# Side-chain replacements in a minibinder against a class I methyltransferase

A tryptophan, the last residue of the target chain, marked one end of the binding site on this class I SAM-dependent methyltransferase from Actinomycetes. The site also took in the proline-rich tail before it, an acidic helix and neighbouring strands. Nothing was tested at the bench: the structures and all effects on binding were computed predictions.

Target sequence: MLDIERQTLLAWDAYGTHHQARGTEIPEVDRLAWGYWPTAGPGEEVLGDLTGRRVLDLGSGIGKFPAYLAYKGARVDAVEGARAQHERAVARYSGQAGLHLICADAVEYLIGAEPYDVIYSIHGIPYINPHRLLPTVASALKPGGRLVFSALHTTSAGDGPSTSVTARPETLNLAGGDPLTVQMWVLTPTLWEDLLVDHGLLVDRIDILTAPGSDTPLACALIQARRSPAPPTLW

Starting minibinder, 74 residues: MKKEVKDFKRFKKEYKERAKAYRAKRLEVQDGGTEEAKREAAEMAEKIEADGMAKAEEILALIESGKISLEELR

Predicted complex (target, then binder):
């Protein structure tokens, strides 16, 4: 794990500890939301039929989305690196049929994992260096398996994505506390696609999601890709 | 360098170029486009995947037979 990734992990752990102390409730969800708008944009339909499939939520946070999919009958493993966020998920969802909550570094987990049909990530992937993460994601997908993820594109202040693979500081707001700083890879859709192709993943679709009925610049990318049948270790 | 290793490295470079061409076609049809253009995009993706699969099968067979090793491909 890189030092800047560890700094971000500590920030998310502090975020989770803060919300534990406040007694913050995990909101109920009745769909997946890939953007920042719970009632707008694409939902779980982008994942297709999950019946009989091995599914991983990568960077699952408080676990609300993988718990929702498990409630709908899916079998979902959910990996979260921040201990306090994982603890919030366990406190709320332990015993949920079809849900397996895991506290681990994403890269270390993926190295030892049996392959998945679908790996999805809602704003989780941008916290990990893509040169470190993407080889392990590609190896952890079955041939023809799918990667579907969302990532910050443009901040609410209008700061657009980088055209180089570098981390930059971003603000994590903390209700009732001082803001935290995280390190994120905020990359253009073109750069995400180039990185994915380098690891044998072919992109099926990229959508830029924005707030409905608003002119806020805040936007995220939703990227749908699939693994080439070729073994990723050859790439 | 063995011929099979050189061939694979050339294939990887060409794969990236084909993926870039596919990306341009995909963007053309993602939210519209003619049925012909949609067909062309789908055929490009299918061909890229088929060629990738065929190359992988070839390379894995060469590794299994001992003609090349995984280390040589890096």
């Amino acid at each position: 794990m890189l030092d800047i990734e560890r700094q971000t992990l500590l920030a998310w752990d502090a975020y989770g500890t803060h919300h534990q102390a406040r007694g913050t409730e995990i909101p109920e969800v009745d769909r997946l939301a890939w953007g920042y708008w719970p009632t707008a944009g694409p939902g779980e339909e982008v994942l297709g039929d999950l019946t009989g499939r091995r599914v991983l939520d990568l960077g699952s946070g408080i676990g609300k989305f993988p718990a929702y999919l498990a409630y709908k009958g899916a079998r979902v493993d959910a990996v979260e690196g921040a201990r306090a966020q994982h603890e919030r998920a366990v406190a709320r969802y332990s015993g949920q049929a079809g849900l397996h909550l895991i506290c681990a570094d994403a890269v270390e987990y993926l190295i030892g994992a049996e392959p998945y049909d679908v790996i999805y990530s809602i704003h989780g992937i941008p916290y990990i260096n893509p040169h470190r993460l993407l080889p392990t994601v590609a190896s952890a997908l079955k041939p023809g398996g799918r990667l579907v993820f969302s990532a910050l594109h443009t901040t609410s202040a209008g700061d657009g994505p980088s055209t180089s693979v570098t981390a930059r500081p971003e603000t994590l707001n903390l209700a009732g506390g001082d803001p935290l700083t995280v390190q994120m890879w905020v990359l253009t859709p073109t750069l995400w696609e180039d990185l994915l192709v380098d690891h044998g993943l072919l992109v099926d679709r990229i959508d830029i999601l924005t707030a409905p009925g608003s002119d806020t610049p805040l936007a995220c990318a939703l990227i749908q890709a699939r693994r080439s049948p070729a073994p990723p270790t050859l790439w | 360098m063995k011929k099979e290793v050189k061939d694979f490295k050339r294939f990887k470079k060409e794969y990236k170029e084909r993926a870039k061409a596919y990306r341009a076609k995909r963007l053309e049809v993602q939210d519209g486009g003619t049925e012909e253009a949609k067909r062309e995009a789908a055929e490009m993706a299918e061909k890229i995947e088929a060629d990738g699969m065929a190359k992988a099968e070839e390379i894995l067979a060469l590794i299994e037979s001992g003609k090349i090793s995984l280390e040589e491909l890096r």

Each variant was made from the running best, initially this design, and compared with it.

## A to E at position 19 and D to L at position 31

Binder A19, in the first helix, rested against target V197. Binder D31, in the following loop, formed a salt bridge with target R205 but lay near the like charge of D207. The variant ranked far worse. It gave no reliable pose, so crowding at V197 and loss of the salt bridge both remained possible causes.

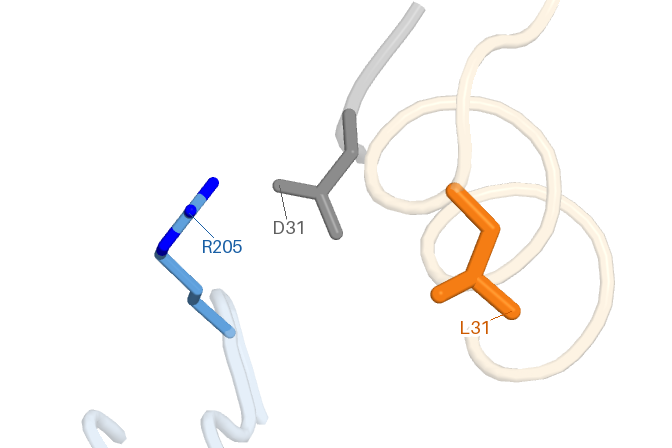
D to L at position 31, overlaid on the earlier pose near R205, with the old side chain gray, the new orange and the target blue. Here and below, any dashes link polar atoms that lie close in one sampled model; only those that persist from model to model count as bonds in the text.

## A to M at position 19

Here methionine replaced the alanine facing target V197. Predicted affinity hardly moved. M19 reached target L202 as well as V197, but binder K12 and Y22 lost hydrogen bonds to the target backbone, perhaps cancelling the gain.

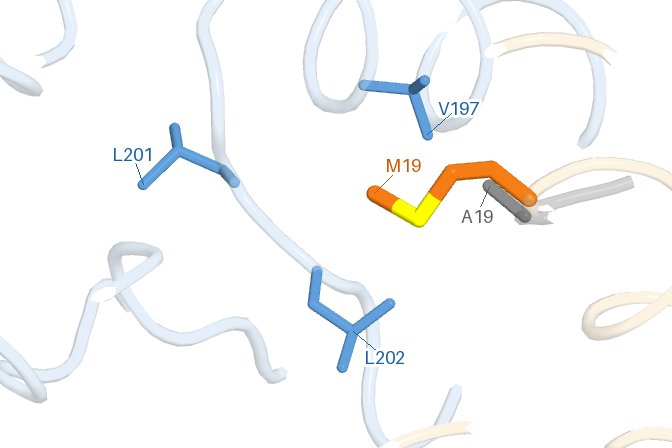
A to M at position 19, with target V197, L201 and L202.

## L to V at position 60

Binder L60, in the second helix, leaned on target P231. With valine there, the design ranked about the same. The shorter side chain made no lasting contact, suggesting that touching P231 contributed little.

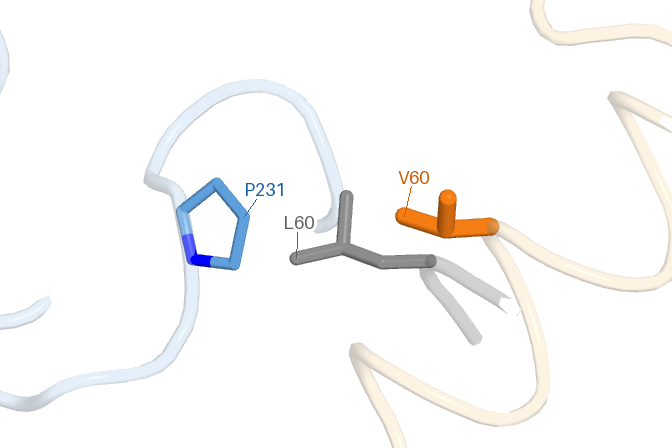
L to V at position 60, beside target P231.

## Y to H at position 22

In the binder's first helix, Y22 lay against target L202 and hydrogen-bonded to the backbone of V203. Predicted affinity fell with histidine. No dependable pose emerged, but the smaller ring probably could not match the reach of the tyrosine hydroxyl.

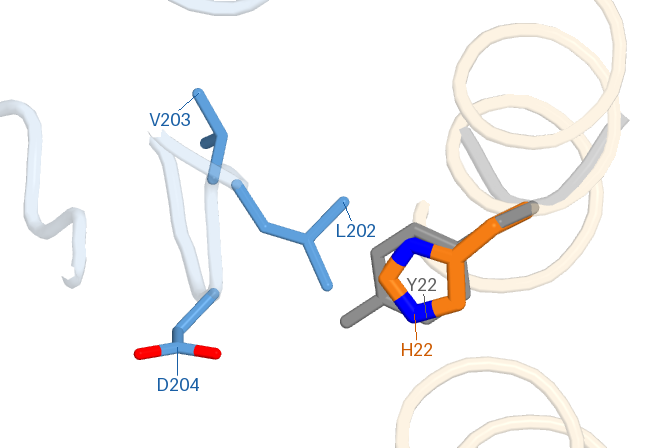
Y to H at position 22, with target L202, V203 and D204.

## K to G at position 16

Binder K16 formed a salt bridge with D198 on the target's acidic helix. The glycine variant ranked worse and could not be placed with confidence. Glycine removed the charge and may also have loosened the first helix.

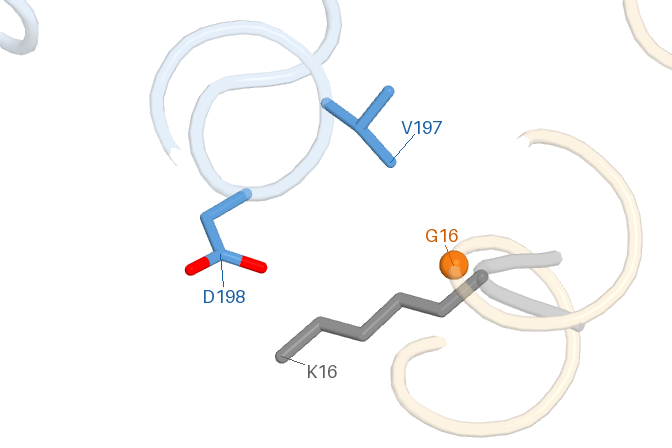
K to G at position 16, near target V197 and D198.

## Q to I at position 30 and A to T at position 45

At the end of the first helix, binder Q30 lay along target R205, hydrogen-bonding to it through its own backbone and also to the backbone of I206. Binder A45, in the second helix, only grazed target L202 and R226. Predicted affinity fell sharply, and the pose was uncertain. Isoleucine lacked glutamine's hydrogen-bonding amide, and both new residues were beta-branched, generally a poor fit for helices, but neither could be blamed alone.

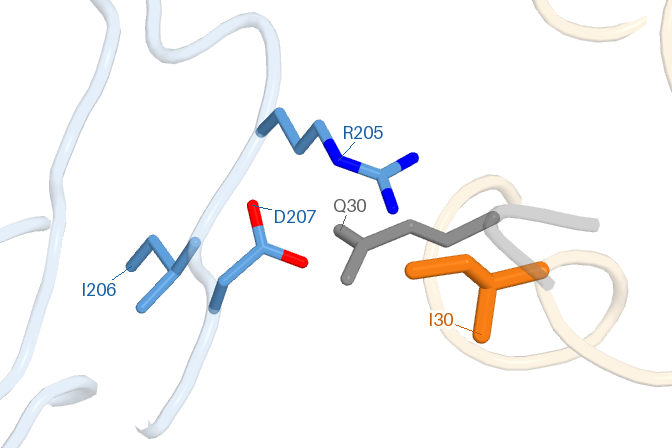
Q to I at position 30, overlaid on the earlier pose with target R205, I206 and D207.

## R to D at position 26

From the first helix, binder R26 paired with target E193, hydrogen-bonded to the V203 backbone and lay across V203 and D204. Aspartate ranked far worse. Its contacts could not be established, but a short acid near E193 and D204 probably turned attraction into repulsion.

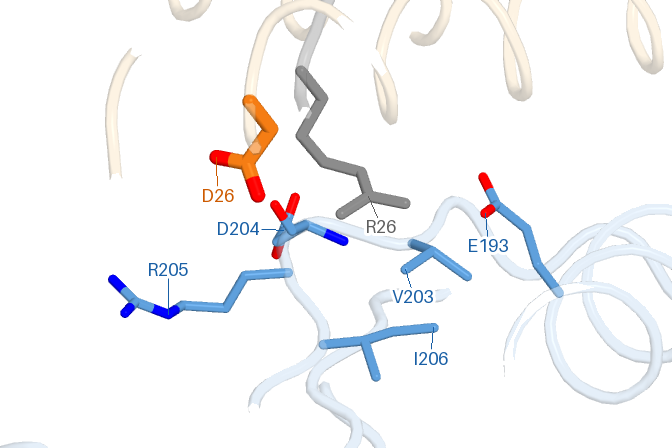
R to D at position 26, with target E193 and V203 through I206.

## F to Y at position 11 and A to M at position 19

Binder F11, in the first helix, brushed target W235, while A19 met V197. Replacing both left the ranking essentially unchanged. Y11 settled against W235 and M19 again reached target L202, but binder K12 lost its hydrogen bond to the W235 backbone. Extra packing seemed once more to be a trade.

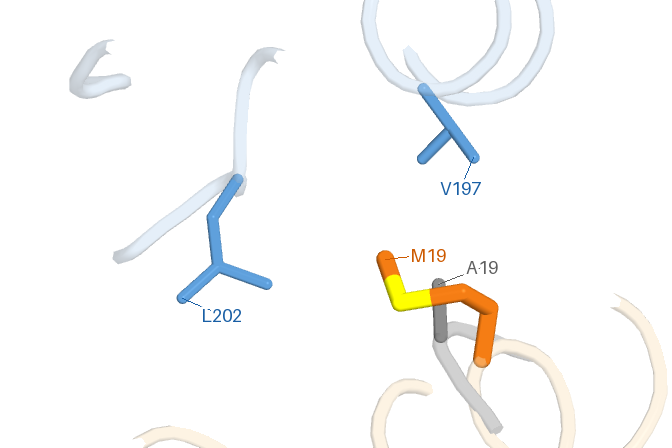
A to M at position 19, with target V197 and L202.

## I to L at position 48 and M to L at position 53

In the second helix, binder I48 scarcely reached target L202, and M53 rested on P229. Predicted affinity rose substantially, and this variant became the running best. L48 now packed against L202, L53 kept the proline contact, and binder L60 gained contact with target L234. Leucine, a good helix former, may have seated this helix better on the hydrophobic surface, though neither replacement was tried alone.

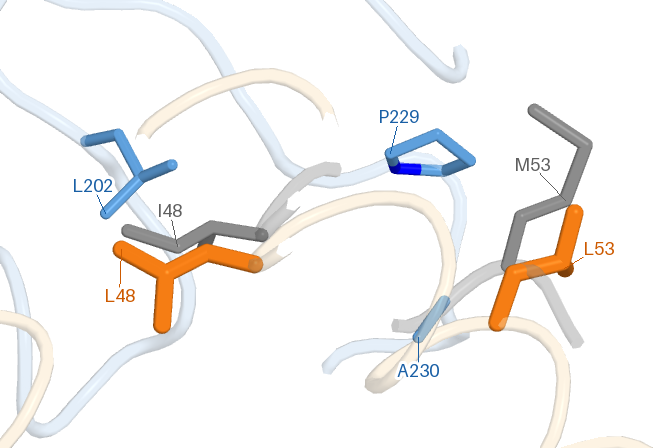
I to L at position 48 and M to L at position 53, with target L202, P229 and A230.

## Y to F at position 15

In the new running best, Y15 on the binder's first helix touched target V197 and W235. Without the hydroxyl, the design ranked worse. F15 kept both contacts, so local packing did not explain the result; binder L48 lost contact with target L202, hinting at a wider shift.

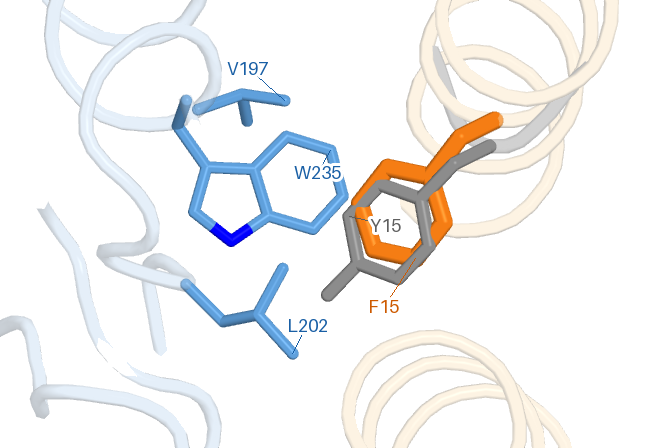
Y to F at position 15, with target V197, L202 and W235.

## E to I at position 57 and I to V at position 59

Along the second helix, binder E57 had no stable target partner, whereas I59 met target L234. Predicted affinity held roughly level. I57 found no partner either, and V59 only skimmed L234, suggesting that close packing from position 59 was dispensable.

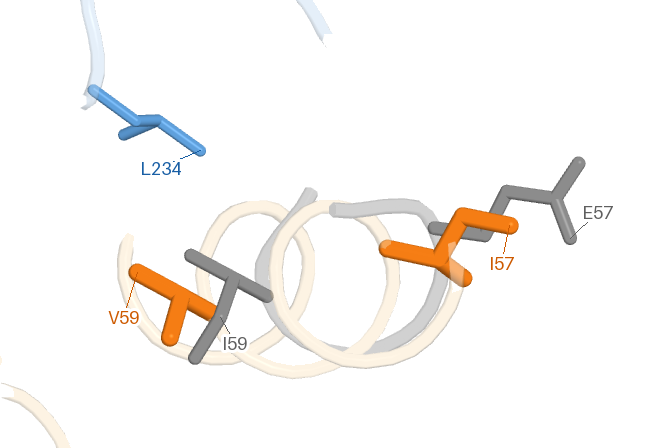
E to I at position 57 and I to V at position 59, with target L234.

## R to E at position 26

Binder R26 still linked target E193 to the strand at V203 and D204. Glutamate brought a steep fall in predicted affinity and left no trustworthy pose. As with the shorter aspartate, the likely causes were the reversed charge and the loss of arginine's hydrogen-bond donors.

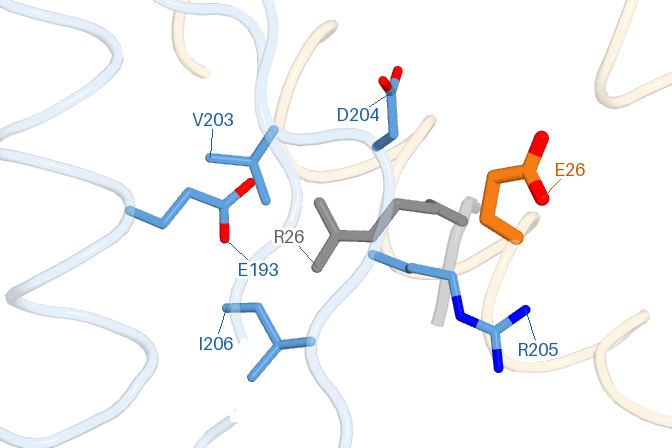
R to E at position 26, with target E193 and V203 through I206.

## Y to L at position 22 and L to M at position 53

Binder Y22 hydrogen-bonded to the target's V203 backbone, and L53, here returned to methionine, sat on target P229. This pair ranked far worse, with its placement unresolved. Leucine could not supply tyrosine's hydrogen bond, and methionine may have undone part of the earlier gain; their shares could not be separated.

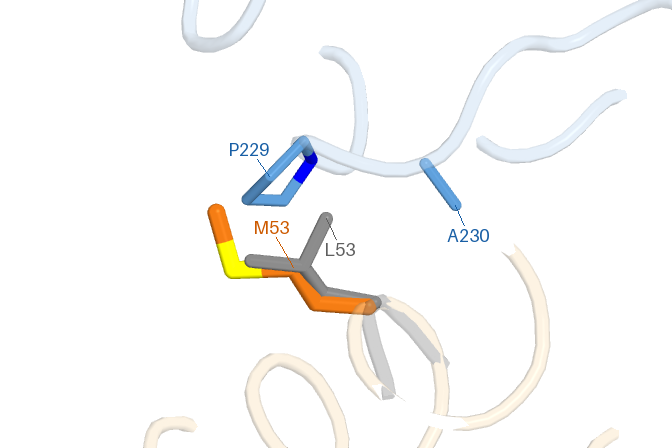
L to M at position 53, overlaid on the earlier pose with target P229 and A230.

## E to D at position 49 and L to M at position 60

From the second helix, binder E49 formed a salt bridge with target R226 and touched L202 and P229, while L60 met L234. The variant ranked worse. D49 retained R226 and P229 but lost L202, and M60 had no consistent contact. With the salt bridge intact, lost packing at either position was a plausible cause.

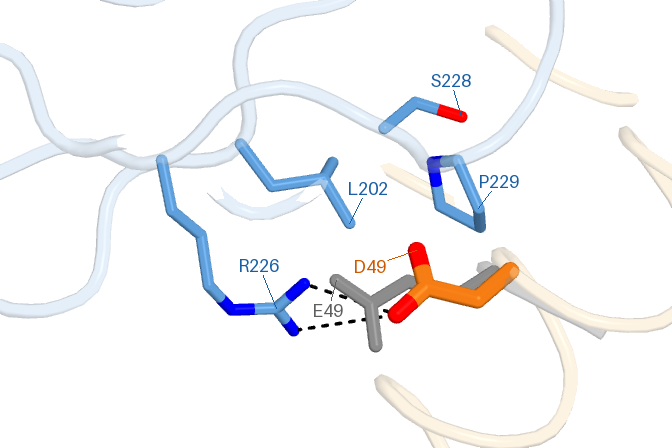
E to D at position 49, with target L202, R226, S228 and P229.

## G to Q at position 52

Binder G52, in the second helix, made only glancing contact with target A230. Glutamine ranked better and was carried forward. Q52 hydrogen-bonded to target S228 and packed against A230 and W235. Binder F8 also gained W235, while Y15 lost it and I59 lost target L234. The new side chain probably filled space beside the tail and may have steadied the helix.

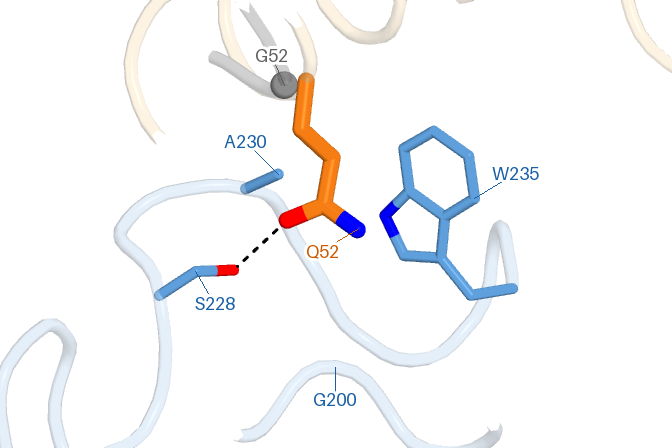
G to Q at position 52, with target G200, S228, A230 and W235.

## The design with L48, Q52 and L53

The best design overall carried these three replacements, ranked far better than the start and had a confidently predicted interface.

Final sequence: MKKEVKDFKRFKKEYKERAKAYRAKRLEVQDGGTEEAKREAAEMAEKLEADQLAKAEEILALIESGKISLEELR

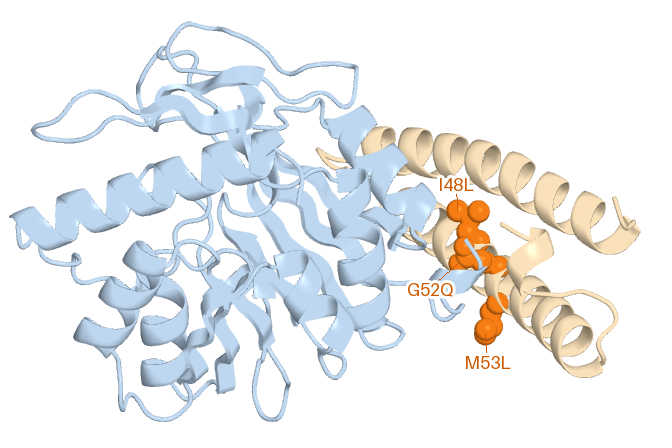
The final complex, with the target pale blue, the binder pale orange and side chains differing from the start as orange spheres.

On the binder's first helix, the predictions favored long basic side chains facing the target's acids: R26 toward E193 above all, and K16 toward D198. Binder R23 paired with target E193 and D194 but was never varied. They also favored keeping Y22 and Q30, which hydrogen-bonded to the target's strand backbone, and tyrosine at position 15. Alanine sufficed at position 19.

On the second helix, they favored leucines at positions 48 and 53 together, against target L202 and P229, and glutamine at 52 reaching S228 and W235, with E49 retained opposite R226. Binder F8, F11 and K12 completed the packing around that tryptophan.

Valine at position 59 or 60 made little predicted difference. The replacements to avoid, by these predictions, were acids at position 26, glycine at 16, histidine at 22 and phenylalanine at 15, with more tentative cautions, drawn from paired replacements, against glutamate at 19, leucine at 22 or 31, beta-branched residues at 30 or 45, and aspartate at 49.